# Designing a minibinder against Hfq

The binder covers a largely nonpolar surface of Hfq, the RNA-binding protein of Alkaliphilus metalliredigens. This surface takes in a helix near the N-terminus, the edge of a β-sheet and the loop that trails toward the C-terminus. The 76-residue helical minibinder meets it with helix 1, the loop that follows, and helix 4.

Target sequence: MKNNINLQDVFLNQVRKENIQITIYLVNGFQLKGFVKGFDNYTIVLDSDGKQQLIYKHAISTILPITPINFMQSSKKQGE

Starting binder: SLRDLIYQLAGFFKDPKVQDIFYDFADRAEKALENGETDKVYRLYREMEKKFEGYPHAKAYTPFARQVVDYSVANN

Here is the predicted structure of the unmutated complex.
């Protein structure tokens, strides 16, 4: 039944659960660095040094994790 | 499903030039995968990766695209 992979959900959940720092590049050229504390279809809550910001995805150009995440479920379960 | 997953990655970006690069790869790689041409799939992936040299945000996602390709090849 559930064979669909939603890469956006996988990506955001993974960086949140593993507490991986991300850089958010805004369309105006600024960048924000911090940790994902929550998200929905329209927003991301970023924590930078204990200060939380609500960031609208419409204002985001892209999101880069500081380290690559391992997010694909392969045909093997023990690690890819 | 390779095509579907790469289309999802393209949806992470607003730049239509980046989206078109992903779409072209997805369509051509899916066809190559259906024909069992695995080495062509990886060649198409490397061509896409080079096109992202001028797009640092998209280039940072190529490891994710590589994982999608590896997953799709393994499950073909």
């Amino acid at each position: 039944m559930k064979n669909n992979i939603n890469l956006q959900d996988v990506f955001l959940n993974q960086v949140r659960k593993e507490n991986i720092q991300i850089t958010i590049y805004l369309v105006n050229g600024f960048q924000l660095k911090g940790f994902v504390k929550g998200f929905d279809n329209y927003t991301i809550v970023l924590d930078s040094d204990g200060k939380q910001q609500l960031i609208y995805k419409h204002a985001i150009s892209t999101i880069l994790p500081i380290t690559p995440i391992n997010f694909m479920q392969s045909s093997k379960k023990q690690g890819e | 499903s390779l095509r579907d997953l790469i289309y999802q990655l393209a949806g992470f970006f607003k730049d239509p030039k980046v989206q078109d690069i992903f779409y072209d790869f997805a369509d051509r790689a899916e066809k190559a995968l259906e024909n069992g041409e695995t080495d062509k799939v990886y060649r198409l992936y490397r061509e896409m990766e080079k096109k992202f040299e001028g797009y640092p945000h998209a280039k940072a996602y190529t490891p994710f695209a590589r994982q999608v390709v590896d997953y799709s090849v393994a499950n073909n």

All structures and effects on binding here are computed, so they are informed guesses and not measurements. Each round alters the incumbent, the best design so far, and is judged against it. Substitutions always refer to the binder.

## Helix 1 and the end of helix 4

Binder L9, in helix 1, rests against target L7. Should L9Q be avoided? Yes, predicted binding drops. The variant has no reliable pose, so its contacts are unknown. Glutamine probably suits this spot poorly because it puts a polar amide where leucine offers a close nonpolar fit.

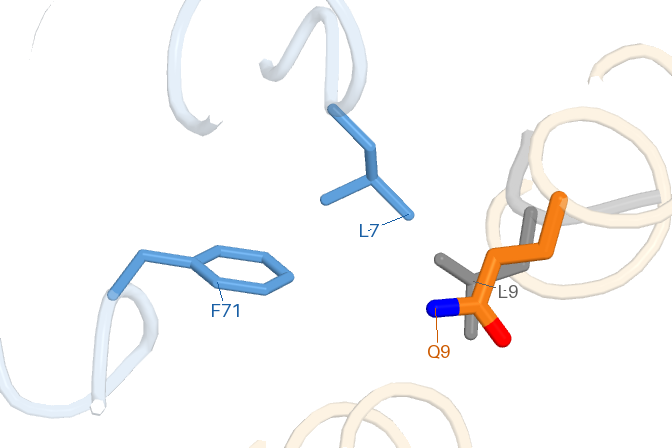
L9Q near target L7 and F71, with the old side chain gray, the new one orange and target residues blue. Here and below, any dashes link polar atoms that lie close in one sampled model; the text counts only contacts that most of the models share.

Binder F12, also in helix 1, lies against target L7 and Q8. Does F12K help, hurt or make no difference? It hurts predicted binding, and the complex cannot be modelled with confidence. A flexible, charged lysine is likely a poor replacement for a flat, wholly nonpolar ring.

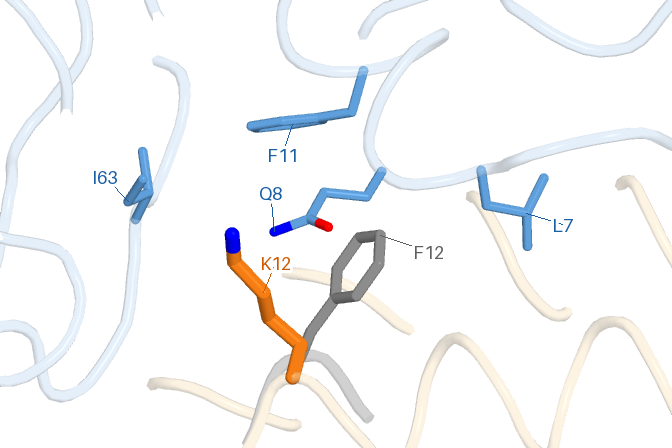
F12K laid onto the incumbent's pose, with target L7, Q8, F11 and I63.

Near the end of helix 4, binder Y71 touches target I5, M72, Q73 and S74. Does Y71N make this a weaker binder? Yes, it is predicted to be weaker, and its placement on the target is uncertain. Asparagine is probably too short and polar to cover the surface that the ring spans.

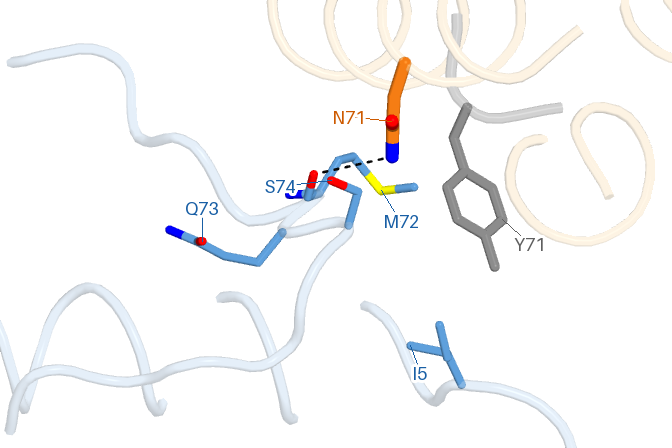
L-to-tail view aside, this close-up shows Y71N with target I5, M72, Q73 and S74.

Is L9I, at the binder leucine that contacts target L7, a substitution to avoid? Yes, expected binding falls, and no dependable pose emerges. Isoleucine is as nonpolar as leucine, so shape seems to matter too. It branches right beside the backbone, which fills space differently and suits a helix less well.

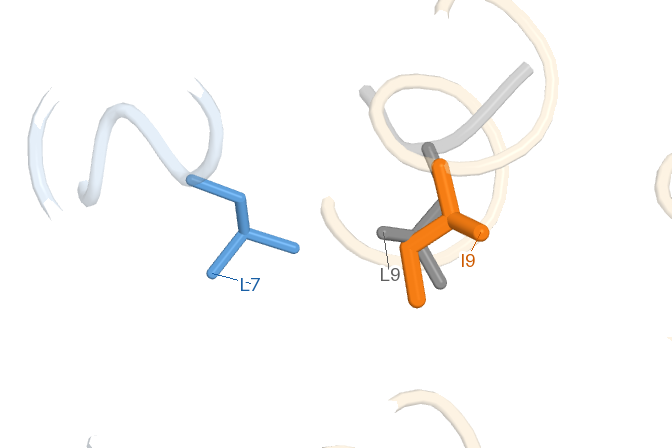
L9I beside target L7.

How does Y71R rate, replacing the binder ring that spans target I5 and M72 through S74? It hurts, by prediction, and leaves the binding arrangement unresolved. Arginine has the length that asparagine lacks, so the two results suggest that this site prefers an aromatic face to a polar or charged group.

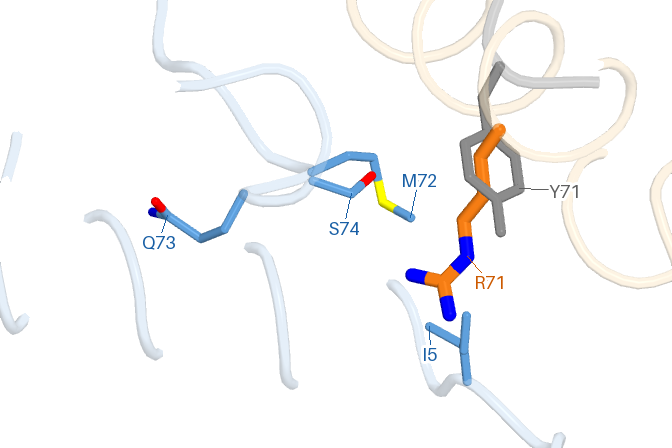
Y71R with target I5, M72, Q73 and S74.

Binder Q8 hydrogen-bonds to the backbone of target I5 and L7, and both it and binder L9 lean on L7. Do Q8E and L9A together weaken the binder? Yes, modelled binding is weaker, with no trustworthy pose. Glutamate cannot donate a hydrogen bond as glutamine can, and alanine removes most of the leucine's bulk. Either could be responsible, and the starting design remains the incumbent.

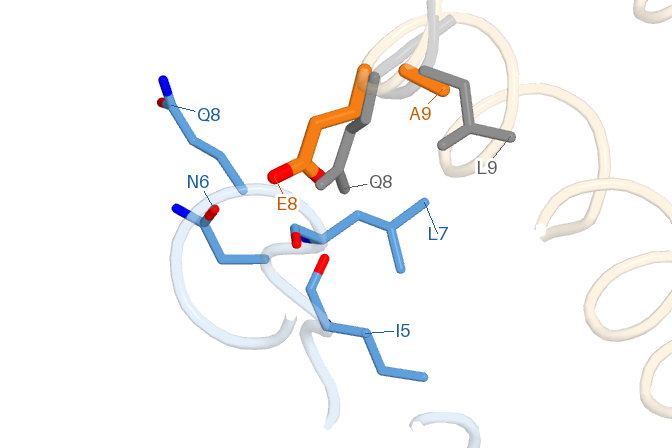
Q8E and L9A laid onto the incumbent's pose, with target I5, N6, L7 and Q8.

## Helix 4 and its neighbors on helix 1

Binder F64, in helix 4, sits among target F11, P65, I69 and F71. Should F64Y be avoided? No, it greatly boosts predicted binding, and this variant becomes the incumbent. The tyrosine keeps F11, I69 and F71 and touches target P68 in place of P65, while binder F12 and Y61 both gain contact with target F11. The likely benefit is that the ring preserves the nonpolar packing while adding a hydroxyl near the target loop's exposed backbone.

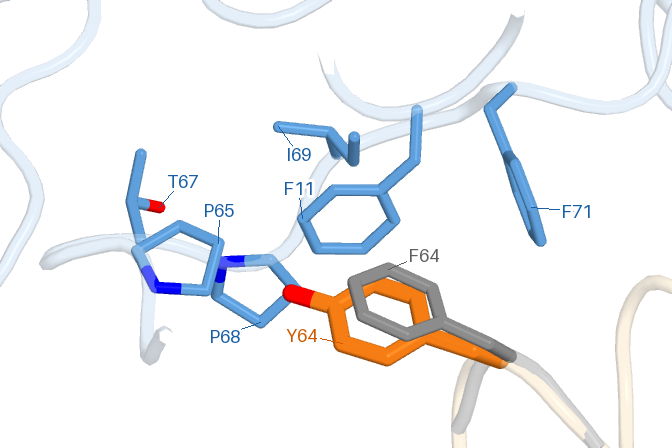
F64Y with target F11, P65, P68, I69 and F71.

Binder D4, in helix 1, has no lasting target contact, while Y64 nestles against target F11, P68, I69 and F71. Do D4A and Y64D together help, hurt or change nothing? They hurt predicted binding badly, and the pose becomes uncertain. Putting a small, charged aspartate among nonpolar residues is the likelier cause, though a contribution from D4A cannot be excluded.

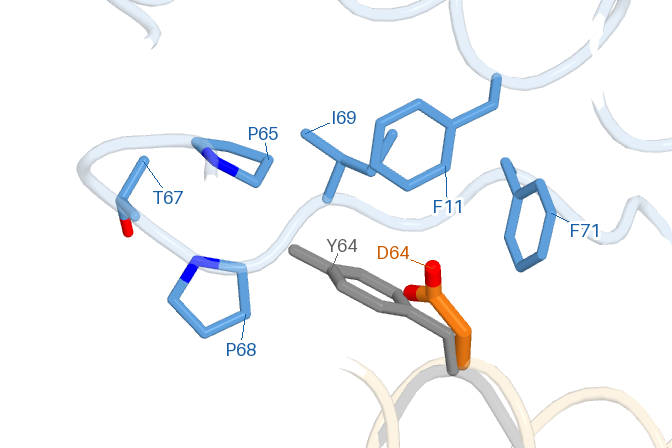
Y64D laid onto the incumbent's pose, with target F11, P65, P68, I69 and F71.

Binder D70 lies in helix 4 and makes no regular contact with Hfq. Does D70P make the binder weaker? Yes, far weaker in the prediction, with no credible pose. Proline lacks the backbone NH that a helix needs for hydrogen bonding, so it probably distorts the segment carrying binder Q67 and Y71.

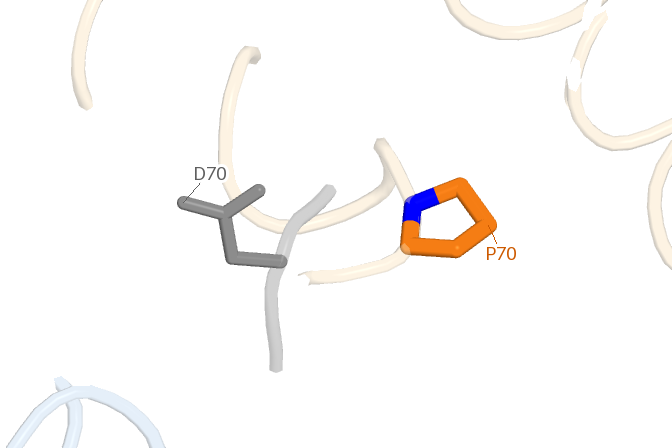
D70P laid onto the incumbent's pose, with no target residue close enough to be drawn.

Binder Q8 bonds to the backbone of target I5 and L7, and binder F12 now touches target L7, Q8 and F11. Should the combination of Q8M and F12Y be avoided? Yes, computed binding drops steeply, and the binder cannot be placed reliably. Methionine gives up the amide's hydrogen bonds, and tyrosine may push a hydroxyl into a nonpolar spot. This round cannot separate the two effects.

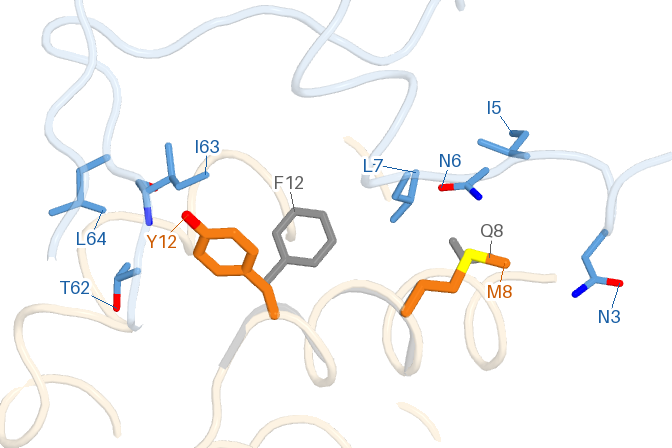
Q8M and F12Y laid onto the incumbent's pose, with target residues including I5, N6, L7 and I63.

In helix 4, binder V68 only grazes target L7, F71 and M72, and binder S72 has no consistent contact. How do V68L and S72A rate together? They help predicted binding, and both pass into the new incumbent. L68 settles against target L7, while A72 stays clear of Hfq. Some packing is lost: binder L9 with target L7, binder Y61 with target F11, and binder Q67 with target F71. Leucine's longer reach may explain the gain, but both new residues also favor a helix, so neither can take sole credit.

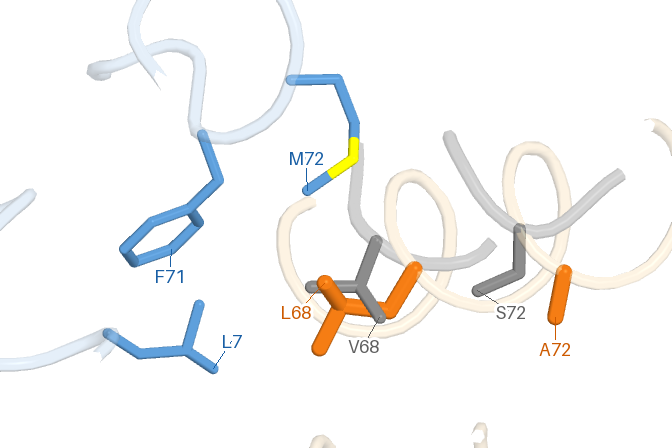
V68L and S72A, with target L7, F71 and M72.

## The loops and the sheet edge

Binder Y55, in the loop before helix 4, has no persistent contact with the target. Does Y55L weaken the binder? No, it is predicted to bind more strongly, and the substitution is carried forward. L55 makes no steady contact either, so the interface does not explain the gain. An effect on the binder's own packing is possible.

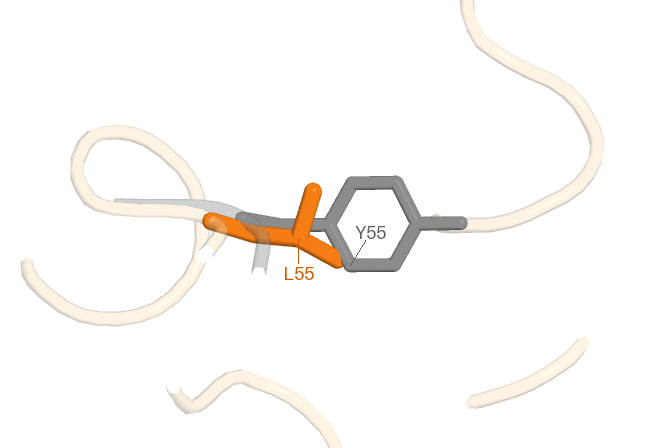
Y55L, with no target residue near enough to be drawn.

At the start of helix 4, binder H57 lies on target Y25, T62 and L64, all in the sheet. Is H57D best avoided? Yes, predicted binding falls sharply. The aspartate loses Y25 and merely brushes T62 and L64. It is probably too short to bridge these residues, and it offers a negative charge where histidine offers a flat ring.

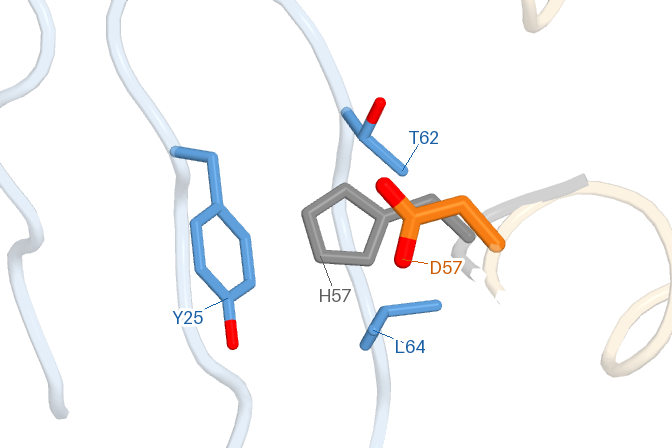
H57D with target Y25, T62 and L64.

Binder Y61, in helix 4, hydrogen-bonds to the backbone of target I63 and rests on target L64. Does Y61F help, hurt or leave things unchanged? It hurts expected binding. The ring still touches L64, and binder F13 picks up target T62, but the hydrogen bond is gone. Since only a hydroxyl is removed, that bond to the strand edge is likely what makes tyrosine preferable.

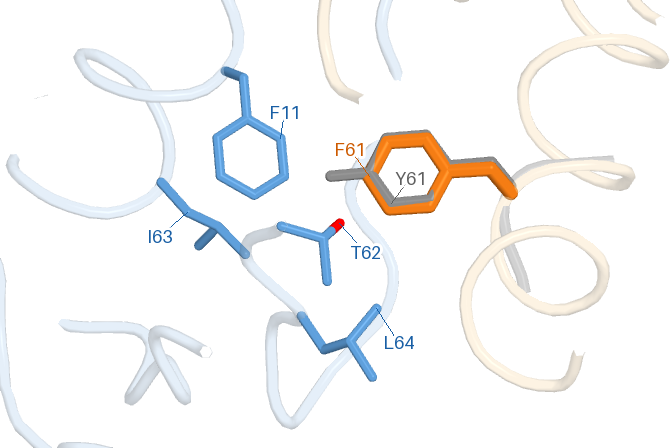
Y61F with target F11, T62, I63 and L64.

From the loop after helix 1, binder K14 hydrogen-bonds to the backbone of target K57 and I60 and lies along target H58. Does K14S give a weaker binder? Yes, a much weaker one by prediction. Serine loses these contacts and only skims target S61. Lysine's length probably lets its charged tip reach backbone carbonyls that serine cannot.

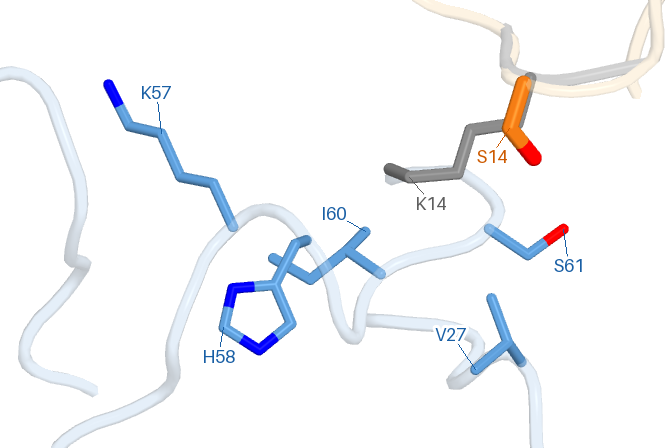
K14S with target K57, H58, I60 and S61.

## The patch around target L7

Binder L5, in helix 1, touches target L7, and binder L68 touches target L7 and M72. Should L5V with L68I be avoided? Yes, modelled binding drops a long way. V5 still meets L7, but I68 leaves L7 and M72 for target F71. Binder Y61 and Y64 gain contact with target F11, while Y64 loses a hydrogen bond that it makes to the backbone of target I69 in the incumbent. Both new side chains branch beside the backbone and may shift how the helices sit, though their separate effects are unknown.

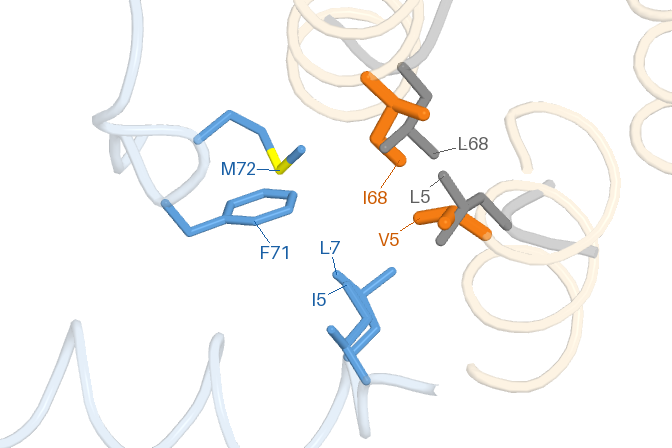
L5V and L68I with target I5, L7, F71 and M72.

## The whole interface

The best design overall carries F64Y, V68L, S72A and Y55L. It is predicted to bind far better than the starting design, and its interface is modelled with confidence.

Final binder: SLRDLIYQLAGFFKDPKVQDIFYDFADRAEKALENGETDKVYRLYREMEKKFEGLPHAKAYTPYARQLVDYAVANN

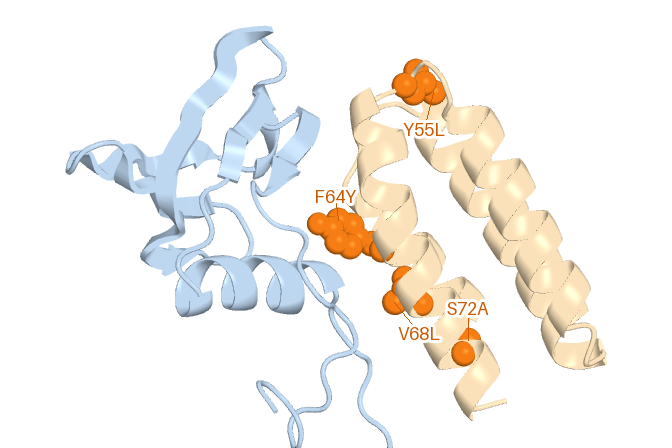
The final complex, with the target pale blue, the binder pale orange and the side chains that differ from the start as orange spheres.

The predictions favor a close nonpolar fit over target L7, F11, F71 and M72, supplied by binder L5, L9, F12, L68 and Y71. Leucine at 9 does better than glutamine or isoleucine, and the rings at 12 and 71 do better than the polar or charged replacements tried. The evidence for leucine at 5 and 68 comes only from paired substitutions. On the sheet, binder position 57 favors histidine's ring over aspartate.

They also favor side chains that reach the target's exposed backbone. Binder K14 bonds to target K57 and I60, binder Y61 to target I63, and binder Y64 to target I69, with tyrosine beating phenylalanine at both 61 and 64. Binder Q8 and Q67 add backbone bonds through their amides, although Q8 is changed only in pairs and Q67 is untested.

Away from the interface, the modelled results support leucine at binder position 55 and are compatible with alanine at 72. They argue against charges on the nonpolar patch, shortening K14, removing either tyrosine hydroxyl at 61 or 64, and placing proline within helix 4.